The binder covered a surface of an archaeal NUDIX hydrolase where strands and loops meet a helix, and where aromatic and leucine side chains lie among several glutamates and an arginine. All structures and effects on binding described here came from computational prediction and are plausible estimates rather than measurements.

The target sequence was: MNLMWTYVIAFTEDLSSFVMVRSRKRGGWEMPGGGGLEGETPLQTSRREFREETGYELITREEWSTPLEDGIVHFGLIGSGDPSRRSMREIEEVGIFDELPRPLAFPREEYAPLLELGRRLLS

The starting design, a 67-residue minibinder, was: PRFSKRSILAISLKLYILKQNPDMSLDEAVEFVDKIFSKGEDYAKEFLDALQNPDLAKEELEEFMKQ

Each trial introduced mutations into the best binder so far, called the incumbent, and they were carried forward only if the variant ranked higher.

## Trial 1: F3L+S12P

Taken together, F3L+S12P appeared to disfavour predicted binding. In the binder's N-terminal loop, F3 had rested against target W5, Y7, L68, E69 and E110, while S12 in helix 1 only grazed target P113. The variant could not be placed reliably. Leucine may have fitted the site poorly, or proline may have disrupted the helix.

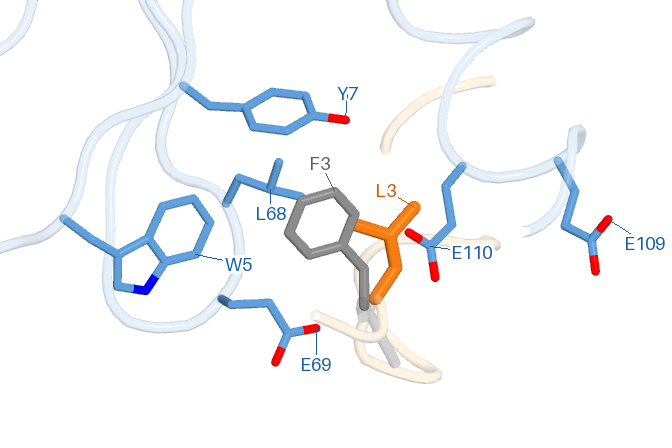
F3L overlaid on the earlier pose, with the old side chain gray, the new one orange and target residues, including W5, Y7, L68 and E110, blue. In every panel, a dashed line is a polar contact in that particular model; the text follows the consensus of the predictions, so the two can differ.

## Trial 2: P1N+I11K

The P1N+I11K variant was predicted to bind less strongly than the incumbent, and its position on the target was uncertain. Binder P1 had made little contact, but I11 in helix 1 had sat against target P113, L114 and L117. Burying a charge in that nonpolar patch seemed the likelier cause.

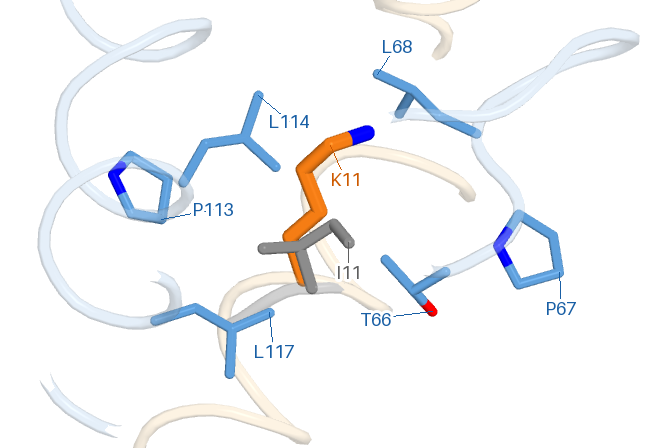
I11K overlaid on the earlier pose, near target L68, P113, L114 and L117.

## Trial 3: L26M+E46K

Under L26M+E46K, the modelled interaction was strongly favoured, and the variant became the incumbent. In binder helix 2, L26 had touched only target L121, whereas the longer, flexible methionine also reached T66 and L117. Binder I11 gained contact with target L68, although some contacts with target R120 were lost. Position 46 in helix 3 had no lasting contact before or after. Better packing was a plausible explanation, but neither mutation was tested alone.

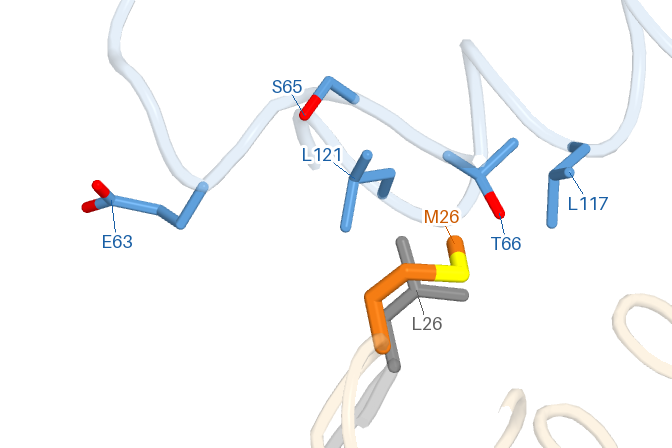
L26M beside target T66, L117 and L121.

## Trial 4: L15A+L18S+K19I

With L15A+L18S+K19I, the design likely ranked below the incumbent in predicted binding. Along binder helix 1, A15 still touched target E116 and L117 but no longer R120, S18 traded a backbone hydrogen bond to R120 for packing, and I19 lost the salt bridge to E116. Smaller side chains and the missing charge probably loosened the fit against the target helix.

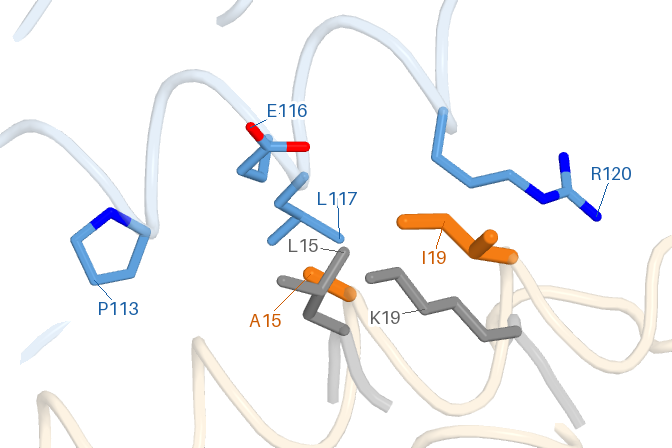
L15A and K19I facing target P113, E116, L117 and R120.

## Trial 5: K14Q+L15I

As a pair, K14Q+L15I appeared neutral for predicted binding. Binder Q14 kept the hydrogen bond to target T66 but lost that to the P67 backbone, and I15 touched target P113 in place of R120. Binder K19 also gave up its salt bridge to target E116 and settled against R120. These gains and losses may have cancelled.

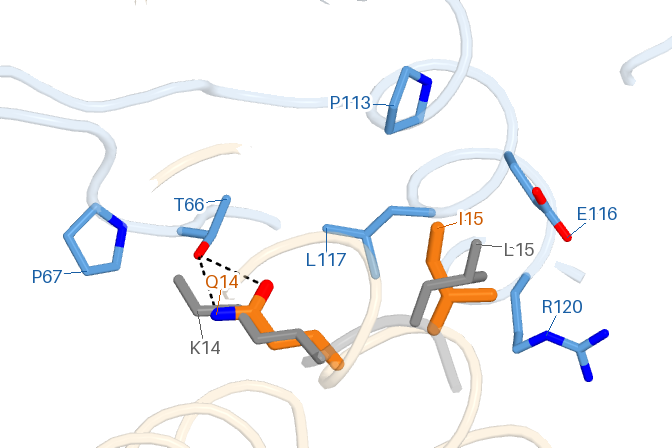
K14Q and L15I with target T66, P67, P113, E116, L117 and R120.

## Trial 6: L15I+E60K

The L15I+E60K variant was expected to bind more strongly than the incumbent and replaced it. Binder I15 again exchanged target R120 for P113 while retaining E116 and L117. Position 60 in helix 4 had no stable contact with either side chain. Since trial 5 also contained L15I, the difference presumably lay in keeping K14 or in adding positive charge opposite an acidic target.

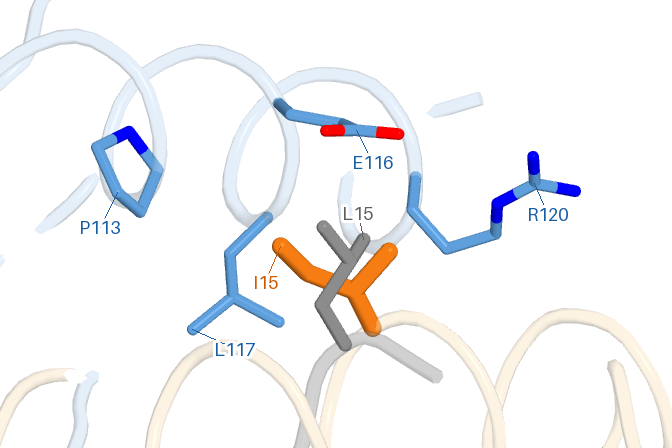
L15I beside target P113, E116, L117 and R120.

## Trial 7: S7A+K14Q+I36A

Under S7A+K14Q+I36A, the computed interaction was strongly disfavoured. Lacking a hydroxyl, A7 in binder helix 1 touched target E69 without hydrogen bonding to it. Binder Q14 still bonded to target T66 but left L117, and binder R2 lost its salt bridge to target E110. Position 36 in helix 2 lay outside the interface, so any effect there was probably on the binder's fold.

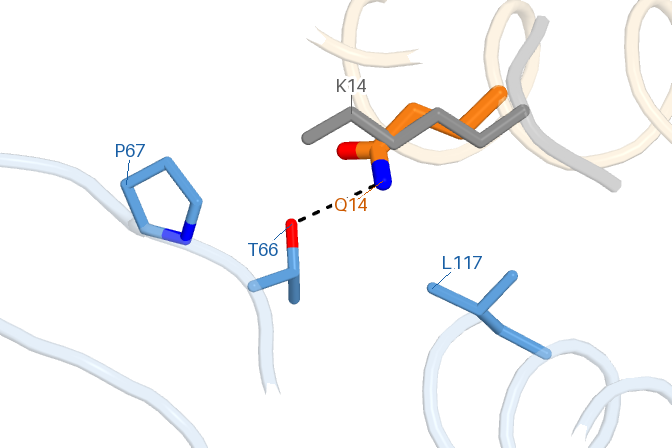
K14Q near target T66, P67 and L117.

## Trial 8: S7A+K14Q

With S7A+K14Q, the design likely fell below the incumbent in predicted binding. The hydrogen bond to target E69 and the packing of binder position 14 on target L117 disappeared again. The setback was smaller than in trial 7, which differed only by I36A, suggesting that I36 supported the interface indirectly.

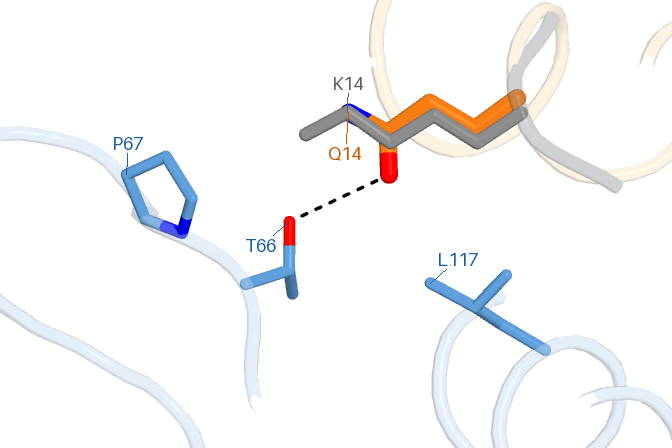
K14Q with target T66, P67 and L117.

## Trial 9: P1R+S7N

In combination, P1R+S7N appeared to disfavour predicted binding heavily. Binder R1 gained packing on target W5, a backbone hydrogen bond to Y7 and a salt bridge to D70, while binder N7 bonded to the backbone of target E69. However, binder R2 lost its backbone hydrogen bond to target E110, and binder F3 left E69. The new contacts may have pulled the loop from a better arrangement.

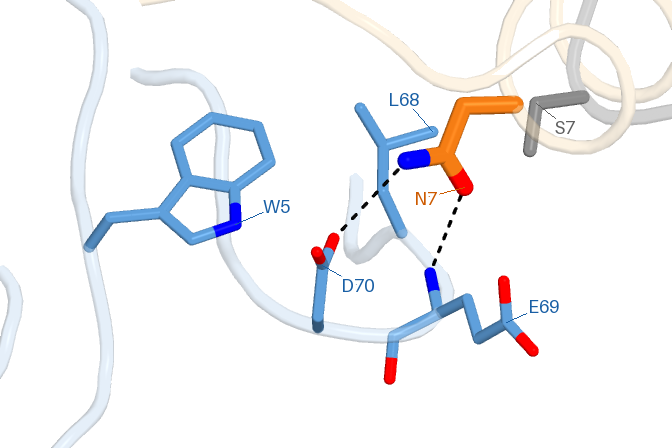
S7N near target W5, L68, E69 and D70.

## Trial 10: F3R+K19Y

The F3R+K19Y variant was predicted to bind far less strongly than the incumbent, and no dependable pose emerged. Binder F3 had been tucked among target Y7, L68, E69 and E110, while K19 had leaned on target R120. Arginine plausibly suited the partly nonpolar site of F3 poorly, though the tyrosine could also have contributed.

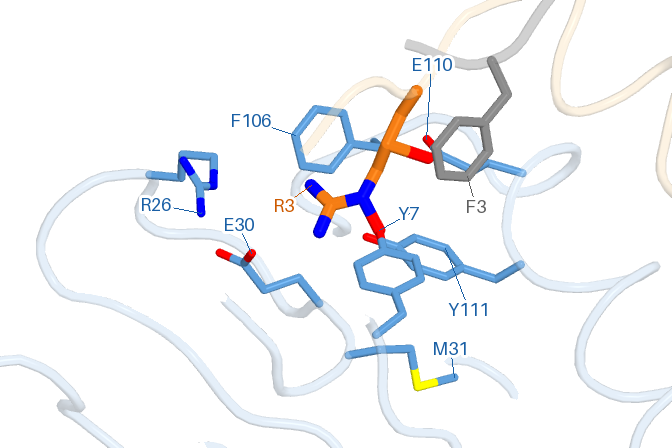
F3R with target residues including Y7, F106, E110 and Y111.

## Trial 11: P1K+I15V

Under P1K+I15V, the modelled interaction was essentially unaffected. Binder K1, like proline, only brushed target E110. The shorter V15 lost target P113 but held E116 and L117. New contacts from binder I8 to target E109 and from binder I11 to target L68 perhaps compensated.

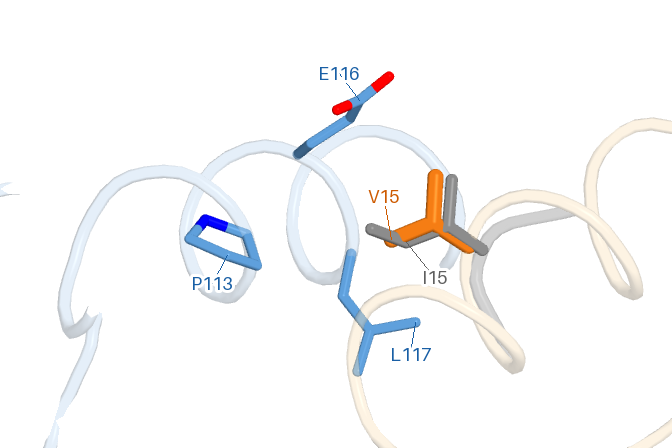
I15V facing target P113, E116 and L117.

## Trial 12: D27K+E31K

With D27K+E31K, the design ranked above the incumbent in predicted binding, and both mutations were kept. Neither helix 2 position engaged the target steadily before or after. Binder V30 gained packing on target P67 and binder S7 lost packing on target E69, which hardly explained the result. Replacing acids with lysines may have improved long-range attraction to the negatively charged target.

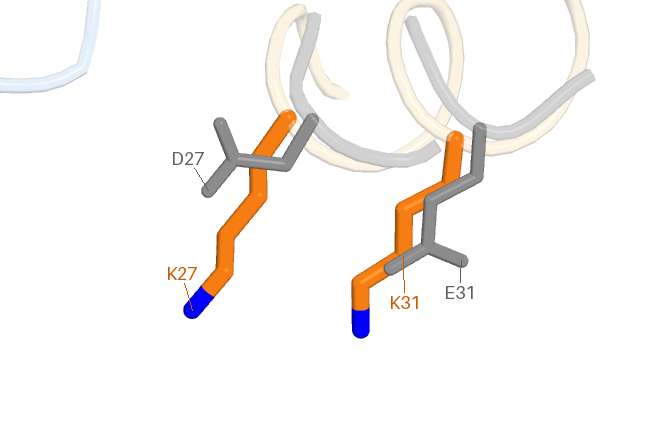
D27K and E31K, with no target residue near enough to draw.

## Trial 13: Y16E+Q67L

Taken together, Y16E+Q67L appeared to leave predicted binding about the same. Binder position 16 in helix 1 and position 67 at the C-terminus made no persistent target contact in either design, consistent with this tolerance.

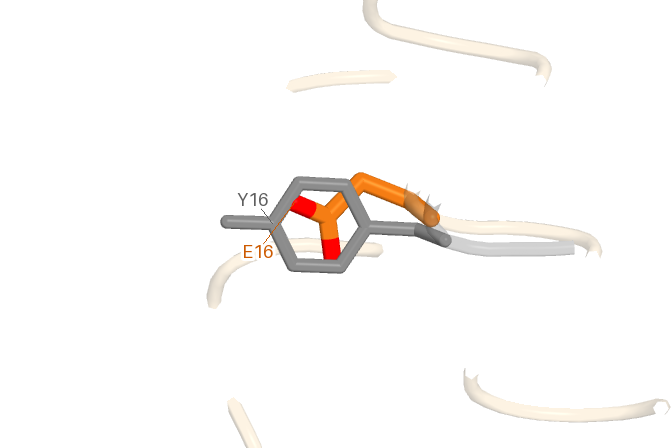
Y16E, with no target residue within drawing range.

## Trial 14: R2F+K19Y

The R2F+K19Y variant was expected to bind far more weakly than the incumbent. Binder R2 had hydrogen bonded to target Y7 and Y111, lain against F106, and held E110 by a salt bridge and a backbone hydrogen bond. Phenylalanine met only target P107, and binder Y19 scarcely reached target R120. Losing the arginine's polar network seemed the larger cost.

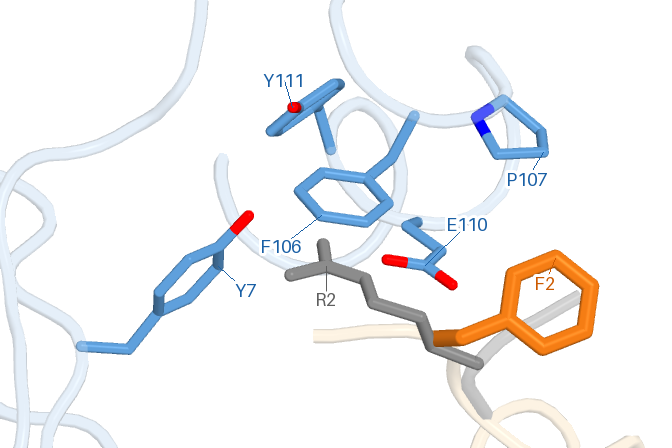
R2F among target Y7, F106, P107, E110 and Y111.

## Trial 15: P1D+R2S

Under P1D+R2S, the computed interaction was strongly disfavoured, and the binder could not be positioned with confidence. Serine lacked the reach and charge that R2 had offered target Y7, E110 and Y111. Aspartate at binder position 1 may also have been repelled by E110, which proline had lightly touched.

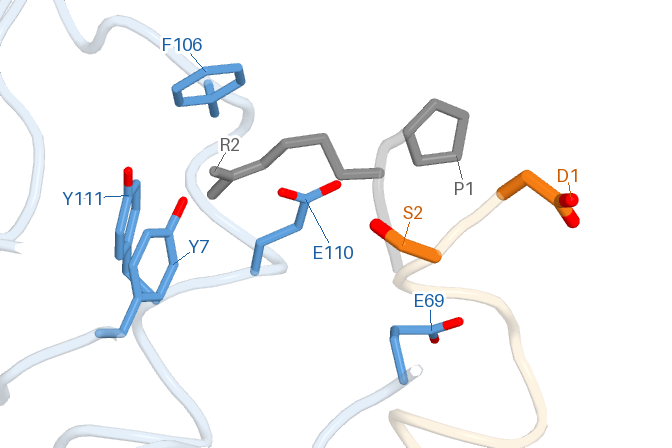
P1D and R2S overlaid on the earlier pose, near target Y7, E69, F106, E110 and Y111.

## Trial 16: K14Q+A29I

With K14Q+A29I, the design rose above the incumbent in predicted binding and succeeded it. This time binder Q14 kept both the hydrogen bond to target T66 and the packing on L117. Binder L18 gained target L121, while M26 lost target T66. Although I29 in helix 2 stayed off the target, it may have adjusted packing within the binder, since no earlier variant containing K14Q had brought a gain.

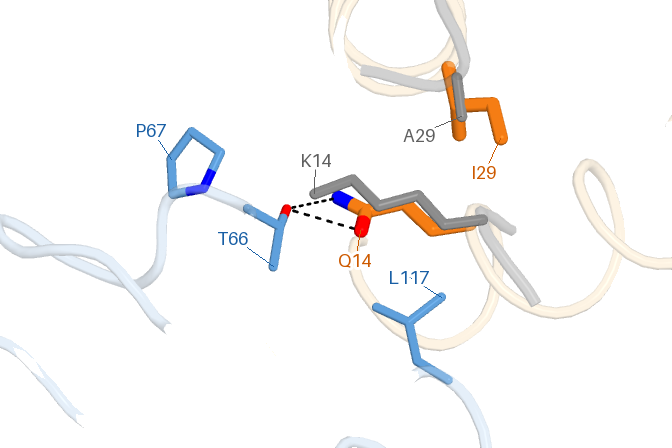
K14Q and A29I with target T66, P67 and L117.

## Trial 17: P1K+S4T+L18E

Collectively, P1K+S4T+L18E appeared to disfavour predicted binding greatly. Binder T4 preserved serine's hydrogen bonds to target E69, and E18 formed a salt bridge with target R120 but lost L121. Binder K1 engaged target W5, Y7 and D70, as R1 had in trial 9. The new salt bridges may not have repaid the lost nonpolar contact or an altered loop, but no single cause was isolated.

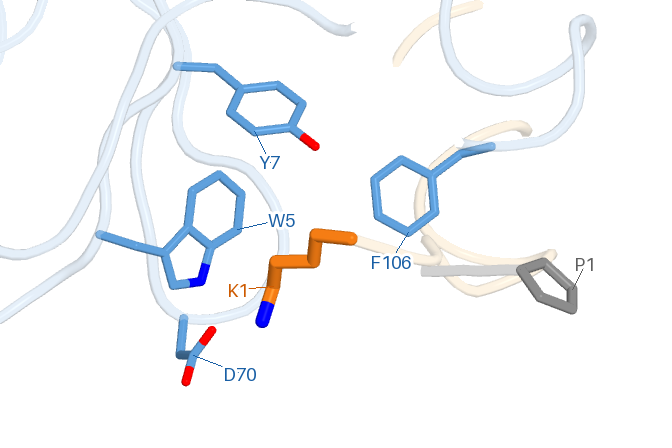
P1K near target W5, Y7, D70 and F106, with the old binder overlaid on the new pose.

## Trial 18: F3I+F32I+Y43F

The F3I+F32I+Y43F variant was predicted to bind more strongly and became the incumbent. Binder I3 gave up target E69 but retained Y7, L68 and E110, including the backbone hydrogen bond. Binder P1 now lay against target W5 and Y7 and made a backbone hydrogen bond to Y7. The smaller isoleucine may have let the loop settle closer, although positions 32 and 43, both outside the interface, could have acted through the fold.

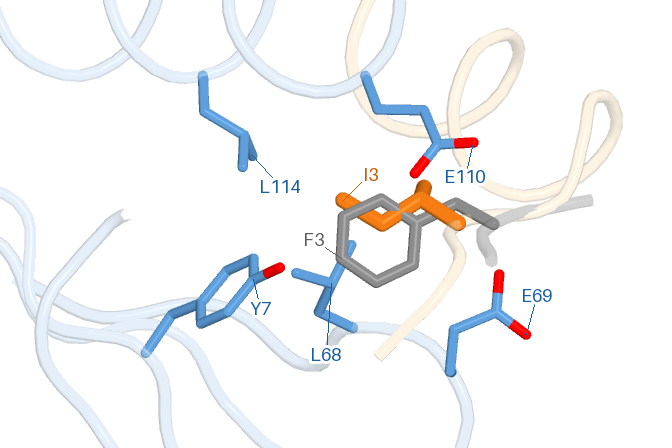
F3I among target Y7, L68, E69, E110 and L114.

## Trial 19: P1V+K19Y

Under P1V+K19Y, the modelled interaction was largely unchanged, and the incumbent stood. Binder V1 kept target W5 and the backbone bond to Y7 but no longer packed on Y7. Binder Y19 rested on target R120 without lysine's like charge, to no evident net benefit. This tolerance suggested that F3R and R2F, more than K19Y, had driven the losses in trials 10 and 14.

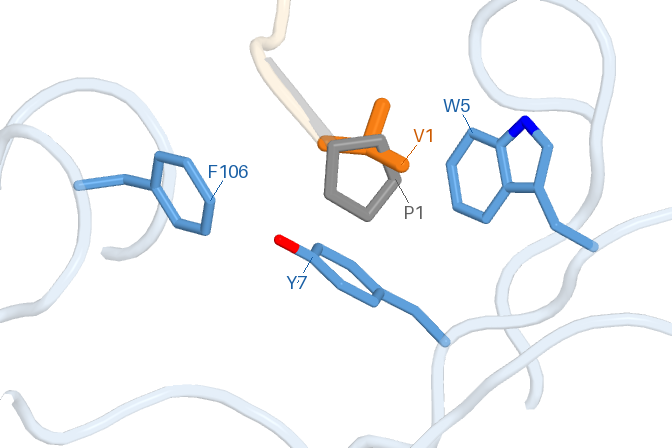
P1V beside target W5, Y7 and F106.

## The final design and the target's preferences

The best design came from trial 18. It ranked far above the start, had a confidently predicted interface, and carried F3I+K14Q+L15I+L26M+D27K+A29I+E31K+F32I+Y43F+E46K+E60K.

Its sequence was: PRISKRSILAISLQIYILKQNPDMSMKEIVKIVDKIFSKGEDFAKKFLDALQNPDLAKEKLEEFMKQ

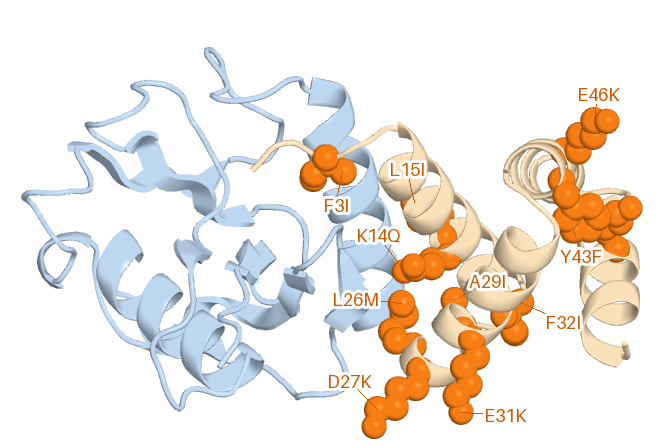
The final complex, with the target pale blue, the binder pale orange and side chains that differ from the start as orange spheres.

The predictions favoured a binder anchored by its N-terminal loop. Binder P1 lay on target W5 and Y7, an arginine at position 2 paired with target E110, and a hydrophobic residue at position 3, isoleucine or phenylalanine, sat against target Y7 and L68. The small, polar S4 and S7 of the binder supplied hydrogen bonds to target E69.

Along the helices, the predictions favoured nonpolar side chains. Binder I11, I15, L18 and M26 covered target P113, L114, L117 and L121, flanked by binder I8 on target E109 and E110 and binder V30 on target P67. Position 14 suited a long hydrogen-bond donor, lysine or glutamine depending on context, that reached target T66 while lying on L117. Away from the interface, every variant that replaced acids with lysines ranked higher.

The changes to avoid, mostly inferred from combined mutations, were replacing binder R2 or S7, placing charge at positions 3, 11 or 18, putting proline in helix 1, and truncating I36. New salt bridges to target D70 or R120 appeared only in variants with much poorer predicted binding, and seemed no substitute for a well-seated loop and continuous nonpolar packing.